Mutations in a minibinder against a flavin reductase family protein

The surface covered by this binder is a largely aromatic patch on a flavin reductase family protein from a Bacillota bacterium. At its center are F43, F44, Y46 and Q47 of the target, with F145 and F147 on one side and Y9 on another. Around these lie more polar features: H7, Q13 and K20, and H133 beside A135. No binding was measured for any of this; the structures and the effects described alike come from computer prediction.

Target sequence: MLRALDHPYAYAQLVADRLKKGIMVVSVDQNGKPNVMAASWGFFGYQWSRPVYIVPVQPPRYTHGLIAQSGEFVISVQPESMDDDMLFSGACSGRDVDKFQARGLTPVAMPIPGFKTPGISGALLHLACRVIHTAGAKPLSPHTFFFGEIVGAYADALP

Starting binder sequence: SSPSIEVVDLSDYIEFDYEDLKSDDEDDFQFFFKGDYLILFAISGKALRIDIEDLQELKDEFAEENGDDDADLLDVMEDIYLKFSDELLEEASS

Modelled complex:
């Protein structure tokens, strides 16, 4: 059962530590089919008087089209036991592989009305994000930066 | 021993234009986690770099000063922002 956090920063040090290795970014297609990629950088923070997570995604990545179309993503911060699943997610494309099926990952719905993107059941916590701004970074980076307002933060496998 | 807070240039810690972070309200502080640091800023183009390892000590100091054992990260960052307002709000001369 997901437990809502009092605020998204209740476990900020944990998120920051796990981000160094990589964390899992969940997105959905127009039919609600989930995909996951790994991201080893990003910006978990506070902008415009609201909690914001900024995820960099290169335009050729399958996830880029999914987030651009859905306007949503979920950050699922995995336990050590799922680090191999995170690495797998970064090593192949959801265009070619159903990563949830390939790794036996179970989606969990975010308890937010109208929010379609799931987290990954058994993650430590989830940050449900709605895109509120996008930016490029050329010539410094080929990435699109999706600025996601954190509209819900939930403990899952955390005690 | 003492928490390390260093004044840095914000532009050294972002890959996109500062205008994409700009707030209409100059009283808005902002921050994000990057590597081993929290980067706290406002409008000046300067930022504070705070070691993530020092955050618990900063929270403990805030709690002692204010008698508030329930303070969260935002309370602590607002306090630091106010203490460094000269650095964070001073606009460069044109």
């Amino acid at each position: 059962m997901l437990r809502a956090l009092d605020h998204p920063y209740a476990y900020a040090q944990l998120v920051a530590d796990r981000l160094k290795k990589g964390i899992m970014v969940v997105s959905v297609d127009q039919n609600g089919k989930p995909n996951v990629m790994a991201a080893s950088w990003g910006f978990f923070g506070y902008q415009w008087s609201r909690p914001v997570y900024i995820v960099p995604v290169q335009p050729p990545r399958y996830t880029h089209g999914l987030i651009a179309q859905s306007g949503e993503f979920v950050i699922s911060v995995q336990p050590e036991s799922m680090d191999d699943d995170m690495l797998f997610s970064g090593a192949c494309s959801g265009r070619d592989v159903d990563k949830f099926q390939a790794r036996g990952l179970t989606p969990v719905a975010m308890p937010i009305p109208g929010f379609k993107t799931p987290g990954i059941s058994g993650a430590l916590l989830h940050l449900a994000c709605r895109v509120i701004h996008t930016a490029g970074a050329k010539p410094l980076s080929p990435h699109t930066f999706f600025f996601g307002e954190i509209v819900g933060a939930y403990a899952d496998a955390l005690p | 021993s003492s928490p390390s807070i260093e004044v840095v240039d914000l532009s050294d810690y972002i890959e996109f234009d500062y205008e994409d972070l700009k707030s209409d309200d100059e009283d808005d502080f902002q921050f994000f986690f990057k590597g081993d640091y929290l980067i706290l800023f406002a409008i000046s183009g300067k930022a504070l770099r705070i070691d993530i390892e020092d955050l618990q000590e900063l929270k403990d100091e805030f709690a002692e000063e204010n008698g508030d054992d329930d303070a969260d990260l935002l309370d602590v960052m607002e306090d630091i922002y106010l203490k460094f307002s000269d650095e964070l709000l001073e606009e460069a001369s044109s």

The starting binder, a 94-residue minibinder, lays its second strand along the target's F44 to Y46 stretch. Binder F31 and F33 make backbone hydrogen bonds with target Y46 and F44, while their side chains cover Y9, G45 and Y46 in one case and A12, A16 and F44 in the other. Between them, binder F32 rests on F43. In the loop before the strand, F16 sits against F43, F145 and F147, and D20 hydrogen-bonds to H133. Just after the strand, D36 forms a salt bridge with K20. The helices add I52 against Q13, L73 against Y9 and L74 against Y46. This design was the first reference.

The first variant carried E53->L, in the first helix. It was a far poorer predicted binder, and the starting design remained the reference. E53 had only a marginal contact with target Q13, and with leucine the model no longer settled on a reliable placement. A side chain so loosely engaged is probably exposed to water, where a charged group is more at home than a greasy one.

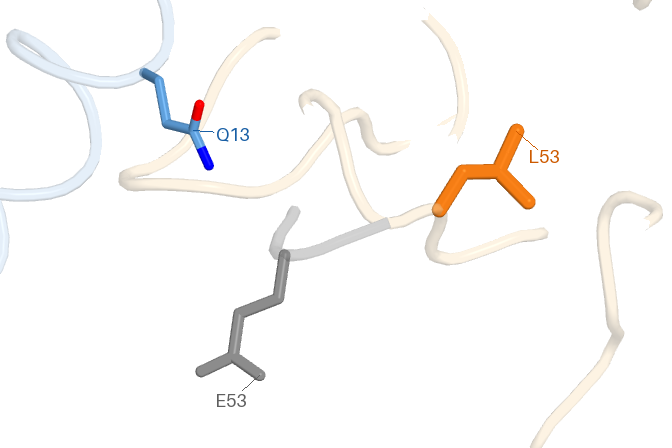
E53->L beside target Q13, laid onto the earlier design's pose, with the old side chain gray, the new one orange and the target residue blue. Here and below, any dashes link polar atoms that lie close in one sampled model; the text goes by what most predictions agree on, which may be fewer bonds.

The next variant combined Q30->N and K34->V in the second strand with L74->V in the second helix. Its predicted binding was about level with the reference, which was kept. N30 still lay against target Q47 and added a hydrogen bond to it, and V74 stayed on Y46. V34 lost K34's faint touch on F43. Elsewhere, D20 lost its hydrogen bond to H133, while L21 gained contact with F147. These gains and losses may roughly offset one another.

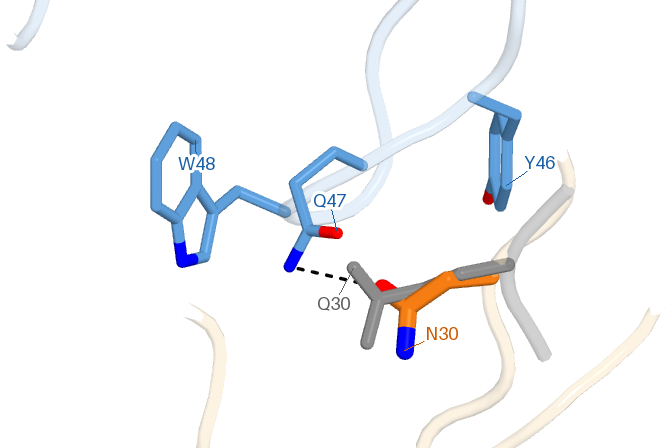
Q30->N near target residues Y46, Q47 and W48.

Then came S11->A in a loop, Q30->N again, and I52->V in the first helix. This variant too was predicted to bind about as well as the reference, which did not change. Position 11 touched nothing on the target with either residue, and V52 kept I52's contact with Q13. N30 hydrogen-bonded to the side of Q47 and also to the backbone of W48, but binder F31 lost a backbone hydrogen bond to Q47. The contacts do not single out a reason for the level result.

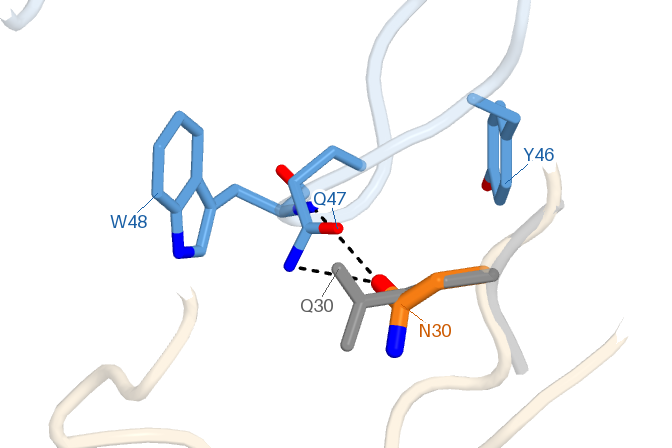
Q30->N, in the variant with S11->A and I52->V, near target residues Y46, Q47 and W48.

F16->Y and F29->P, both in loops, were tried together. The pair underperformed the reference in silico, so the reference stood. Y16 kept F16's contacts with F43, F145 and F147 and even reached I54, whereas P29 had little left of F29's contact with Y46. D20 also came away from A135. Loss of an aromatic side chain at position 29 may have contributed, though the two mutations cannot be separated.

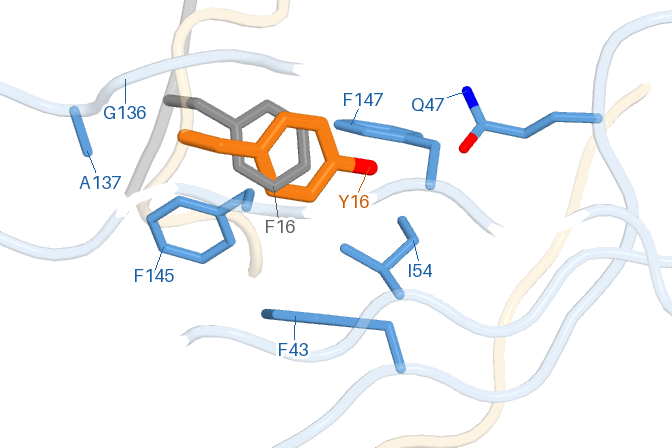
F16->Y among target residues F43, Q47, I54, G136, A137, F145 and F147.

Another pair joined Q30->H in the second strand to D36->E in the loop that follows. It was expected to be a weaker binder, and the reference was retained. Yet H30 packed against Q47 and hydrogen-bonded to it, and E36 preserved the salt bridge with K20. The backbone hydrogen bond from F31 to Q47 disappeared, and one from L21 moved from W48 to Q47. Those shifts are too small to account for the result with any confidence.

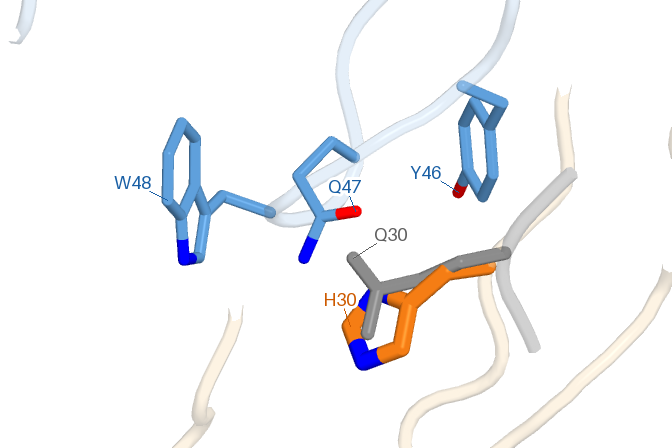
Q30->H near target residues Y46, Q47 and W48.

Position 53 was changed again, this time by E53->Y alone. The modelled interaction became much weaker, leaving the reference in place. As with leucine, the slight contact with Q13 gave way to a complex the model could not place reliably. Tyrosine is bulky and mostly nonpolar, so the likely explanation is the same: this spot favors a charged side chain facing water.

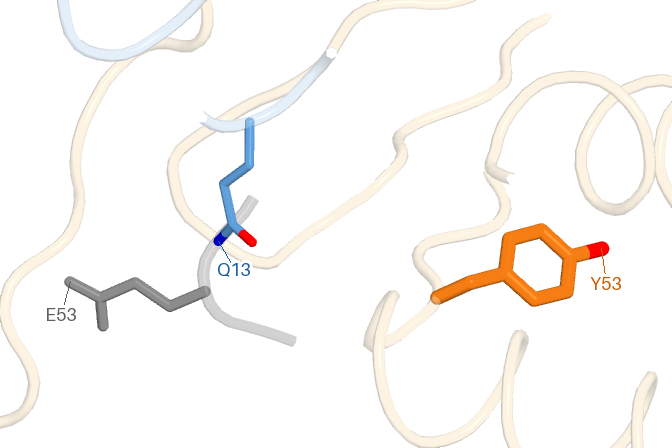
E53->Y beside target Q13, laid onto the earlier design's pose.

The following variant paired F32->P, in the middle of the second strand, with D72->E, in the loop before the second helix. It was predicted to bind far more weakly, and the reference was unchanged. F32 had rested on F43 and D72 on H7; no dependable arrangement was predicted for the double mutant. Proline lacks the backbone hydrogen that strands use for pairing, so F32->P is a plausible cause, but D72->E was present as well.

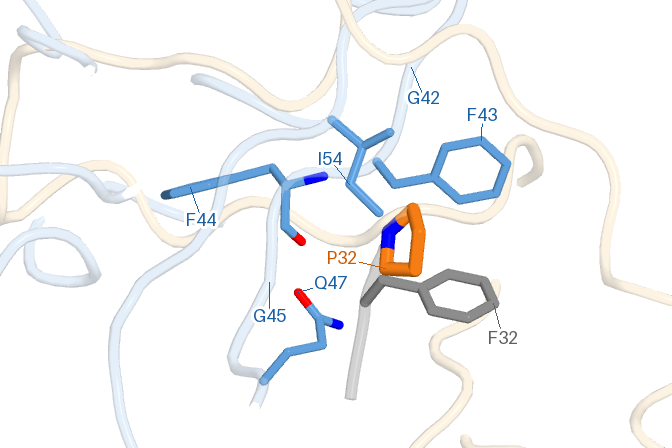
F32->P near target residues G42, F43, F44, G45, Q47 and I54, laid onto the earlier design's pose.

I52->L in the first helix was joined with L74->E in the second. The result was a poorer predicted binder than the reference, which was carried on. L52 stayed against Q13, and E74 touched both Y9 and Y46, with a hydrogen bond to Y9. Against that, D20 lost its bond to H133, and L21 and K22 lost their backbone bonds to W48. A charge placed among tyrosine rings may cost more than its one hydrogen bond returns.

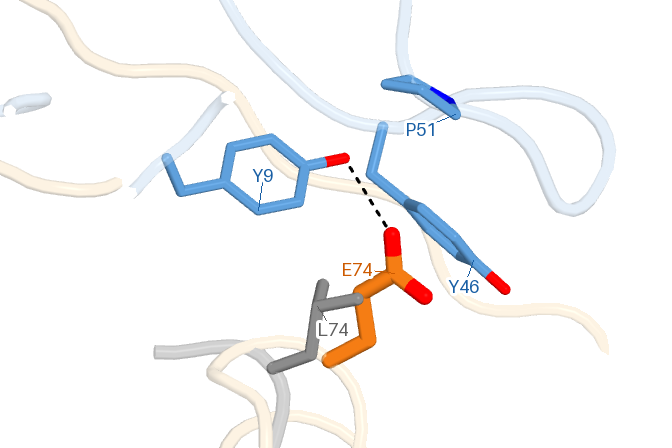
L74->E near target residues Y9, Y46 and P51.

I52->V was then tested alone. It outperformed the reference in silico and became the new reference. Both I52 and V52 packed on Q13, and no other contact changed. The contacts therefore explain little; valine is slightly smaller, and may simply fit that spot more easily. The same mutation had brought no visible gain alongside S11->A and Q30->N.

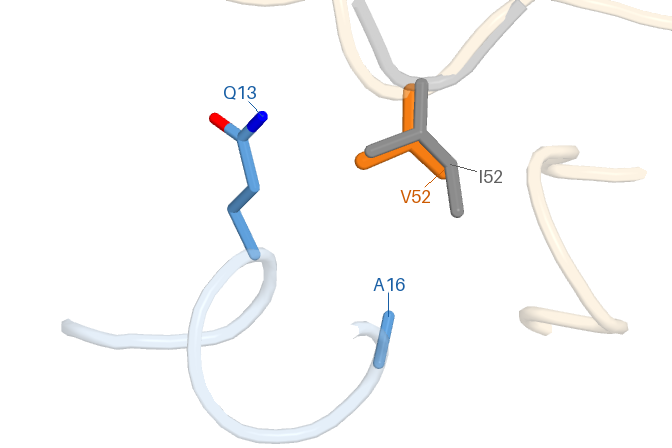
I52->V near target residues Q13 and A16.

Onto that design went E15->P in the loop before the strand, with Q30->N and K34->V in the strand. The triple variant was predicted to bind more tightly, so it became the reference. E15 had lain against W41 and F145; P15 lay against F43 and F145. N30 hydrogen-bonded to Q47, V34 now packed on F43, and F32 spread onto F44 and G45. Replacing charged side chains with nonpolar ones beside F43 probably suits this patch, although no single mutation can be credited.

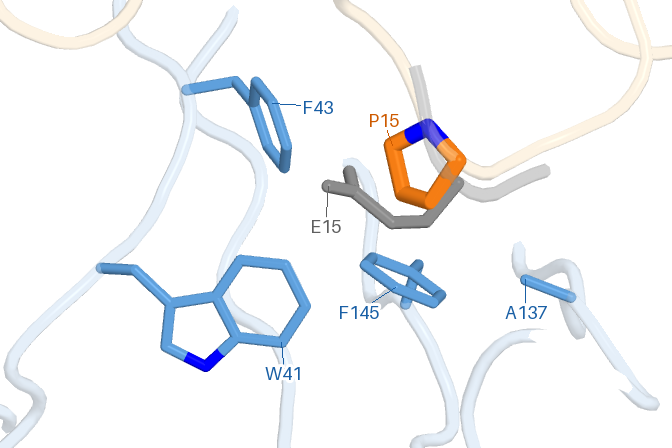
E15->P near target residues W41, F43, A137 and F145.

Next, P15->D was combined with V52->I and L55->I in the first helix. The modelled interaction got weaker, and the reference was kept. D15 exchanged P15's contacts with F43 and F145 for packing and a hydrogen bond at W41. I52 remained on Q13, but I55 lost the contact L55 had made there. F33 also left A16, and D72 left H7. A charge at position 15 may suit the aromatic patch less well than proline, but three changes were made together.

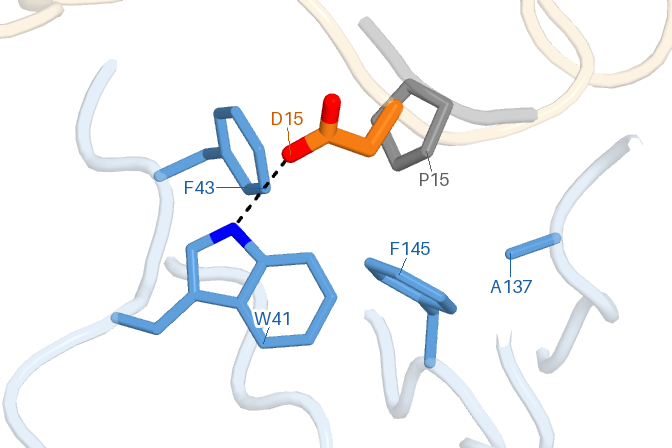
P15->D near target residues W41, F43, A137 and F145.

S94->N changed the last residue of the chain. Predicted binding was essentially unaffected, and the reference stayed as it was. Neither serine nor asparagine touched the target, which fits the lack of effect.

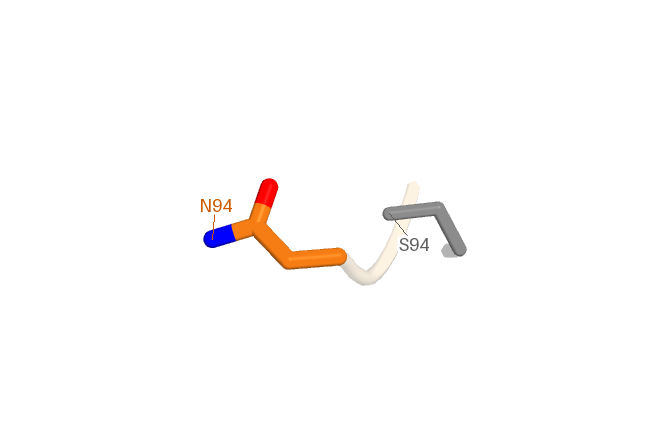
S94->N at the end of the binder chain, with no target residue close enough to be drawn.

F29->V, N30->Q and F32->R were introduced together. This variant was a much poorer predicted binder and did not displace the reference. In the reference, F32 spanned F43, F44, G45, Q47, V52 and I54 of the target, F29 covered Y46, and N30 bonded to Q47. None of this survived in a pose the model could trust. Arginine's positive charge is likely a bad match for the mostly nonpolar surface under position 32, though its share of the loss is not isolated.

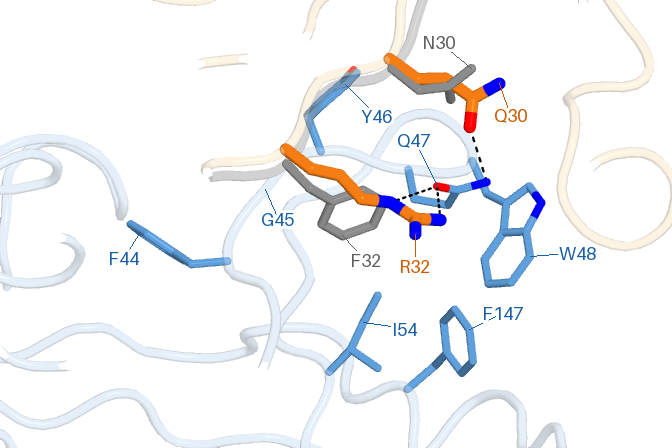
F32->R and N30->Q near target residues F44, G45, Y46, Q47, W48, I54 and F147.

D72->K, in the loop before the second helix, was made alone. It was predicted to bind about as tightly as the reference, which remained. Like D72, K72 packed on H7, so the contact seems not to depend on the sign of the charge. The backbone hydrogen bond from binder V52 to Q13 was lost, with no apparent penalty.

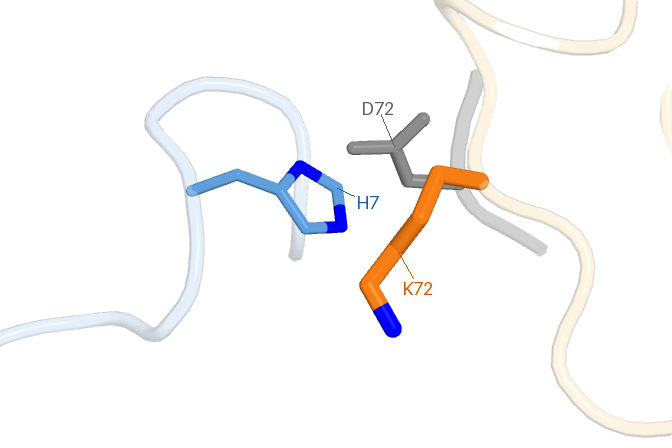
D72->K beside target residue H7.

F32->W and V34->S in the strand were combined with D36->K in the loop after it. The trio was expected to be a far weaker binder, and the reference was held. W32 kept every contact of F32 and gained a hydrogen bond to Q47, and S34 still touched F43. K36, however, lost the salt bridge with K20. Two positive charges facing each other would tend to repel, which is one likely contributor among three changes.

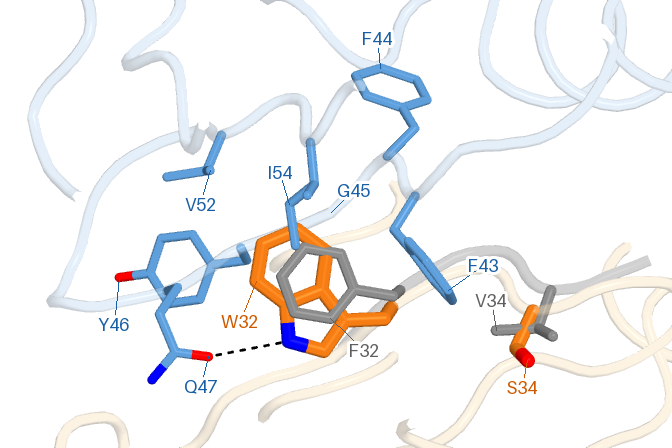
F32->W and V34->S near target residues F43, F44, G45, Y46, Q47, V52 and I54.

Two strand mutations, F31->L and F32->Y, were joined by L55->N in the first helix. Again the variant was predicted to bind much more weakly, and the reference did not move. L31 kept its backbone bond with Y46 but left Y9 and G45. Y32 bonded to Q47 while giving up F44, G45 and V52, and N55 lost Q13. Less nonpolar and aromatic coverage is a reasonable explanation, shared among the three.

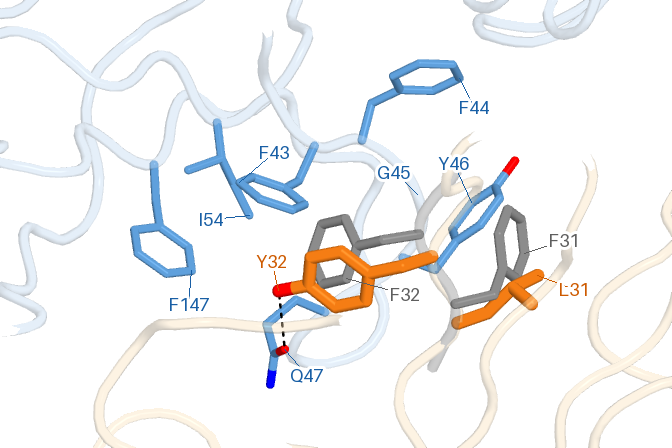
F32->Y and F31->L near target residues F43, F44, G45, Y46, Q47, I54 and F147.

Last came F16->I in the loop before the strand, with E91->A near the end of the second helix. This pair was a better predicted binder and became the reference. I16 held on to I54, F145 and F147 but released F43; position 91 touched nothing in either form. D20 regained its hydrogen bond to H133, and N30 bonded to the backbone of W48 instead of to Q47. A compact nonpolar side chain seems to suit the pocket at position 16, but E91->A cannot be excluded as a contributor.

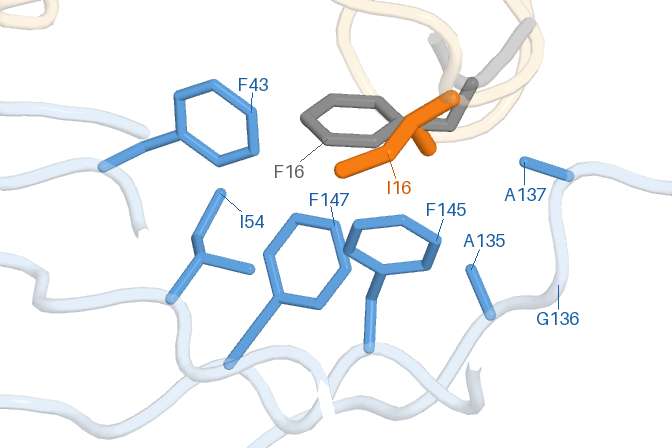
F16->I near target residues F43, I54, A135, G136, A137, F145 and F147.

That variant was the best of the run, and it is predicted to bind far more tightly than the starting design. It carries E15->P, F16->I, Q30->N, K34->V, I52->V and E91->A.

Final binder sequence: SSPSIEVVDLSDYIPIDYEDLKSDDEDDFNFFFVGDYLILFAISGKALRIDVEDLQELKDEFAEENGDDDADLLDVMEDIYLKFSDELLEAASS

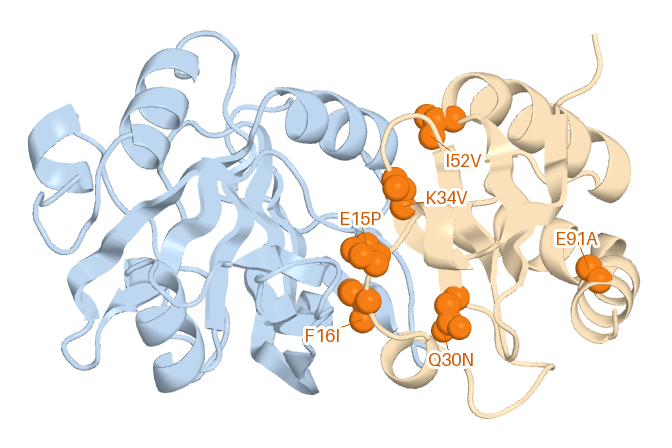
The whole final complex, with the target pale blue, the binder pale orange and the side chains that differ from the start shown as orange spheres.

What the predictions favor on this target is a nonpolar, mostly aromatic strand laid along F44 to Y46. Binder positions 31, 32 and 33 carry it. Phenylalanine is the safest choice at 32, where proline, arginine, tryptophan and tyrosine all appeared in much weaker variants, though never alone. F31 and F29 also look worth keeping, with the same reservation, and F33 was never changed. Beside the strand, small nonpolar residues did well: proline at 15, isoleucine at 16 and valine at 34, each in a combination that improved the prediction. Asparagine at 30 is well tolerated and can hydrogen-bond to Q47 or W48.

Polar partners matter at the edges. An acidic residue at 36 can pair with K20, and aspartate is the better supported choice, since the variant with glutamate was weaker despite keeping the salt bridge. D20 can reach H133, although one improved design lacked that bond. On the first helix, valine at 52 has the clearest support, having helped by itself, and leucine at 55 keeps contact with Q13 where isoleucine and asparagine did not. Leucine at 74 suits Y46; valine there was tolerated in a combination, while glutamate came with a loss.

The clearest thing to avoid is a large nonpolar residue at 53, where leucine and tyrosine each did great harm alone. Charge against the aromatic patch, at 15 or 32, and a positive charge opposite K20 are also best avoided, though those cases rest on combined mutations. Positions 72 and 94 offer more freedom, since lysine at 72 and asparagine at 94 each changed little.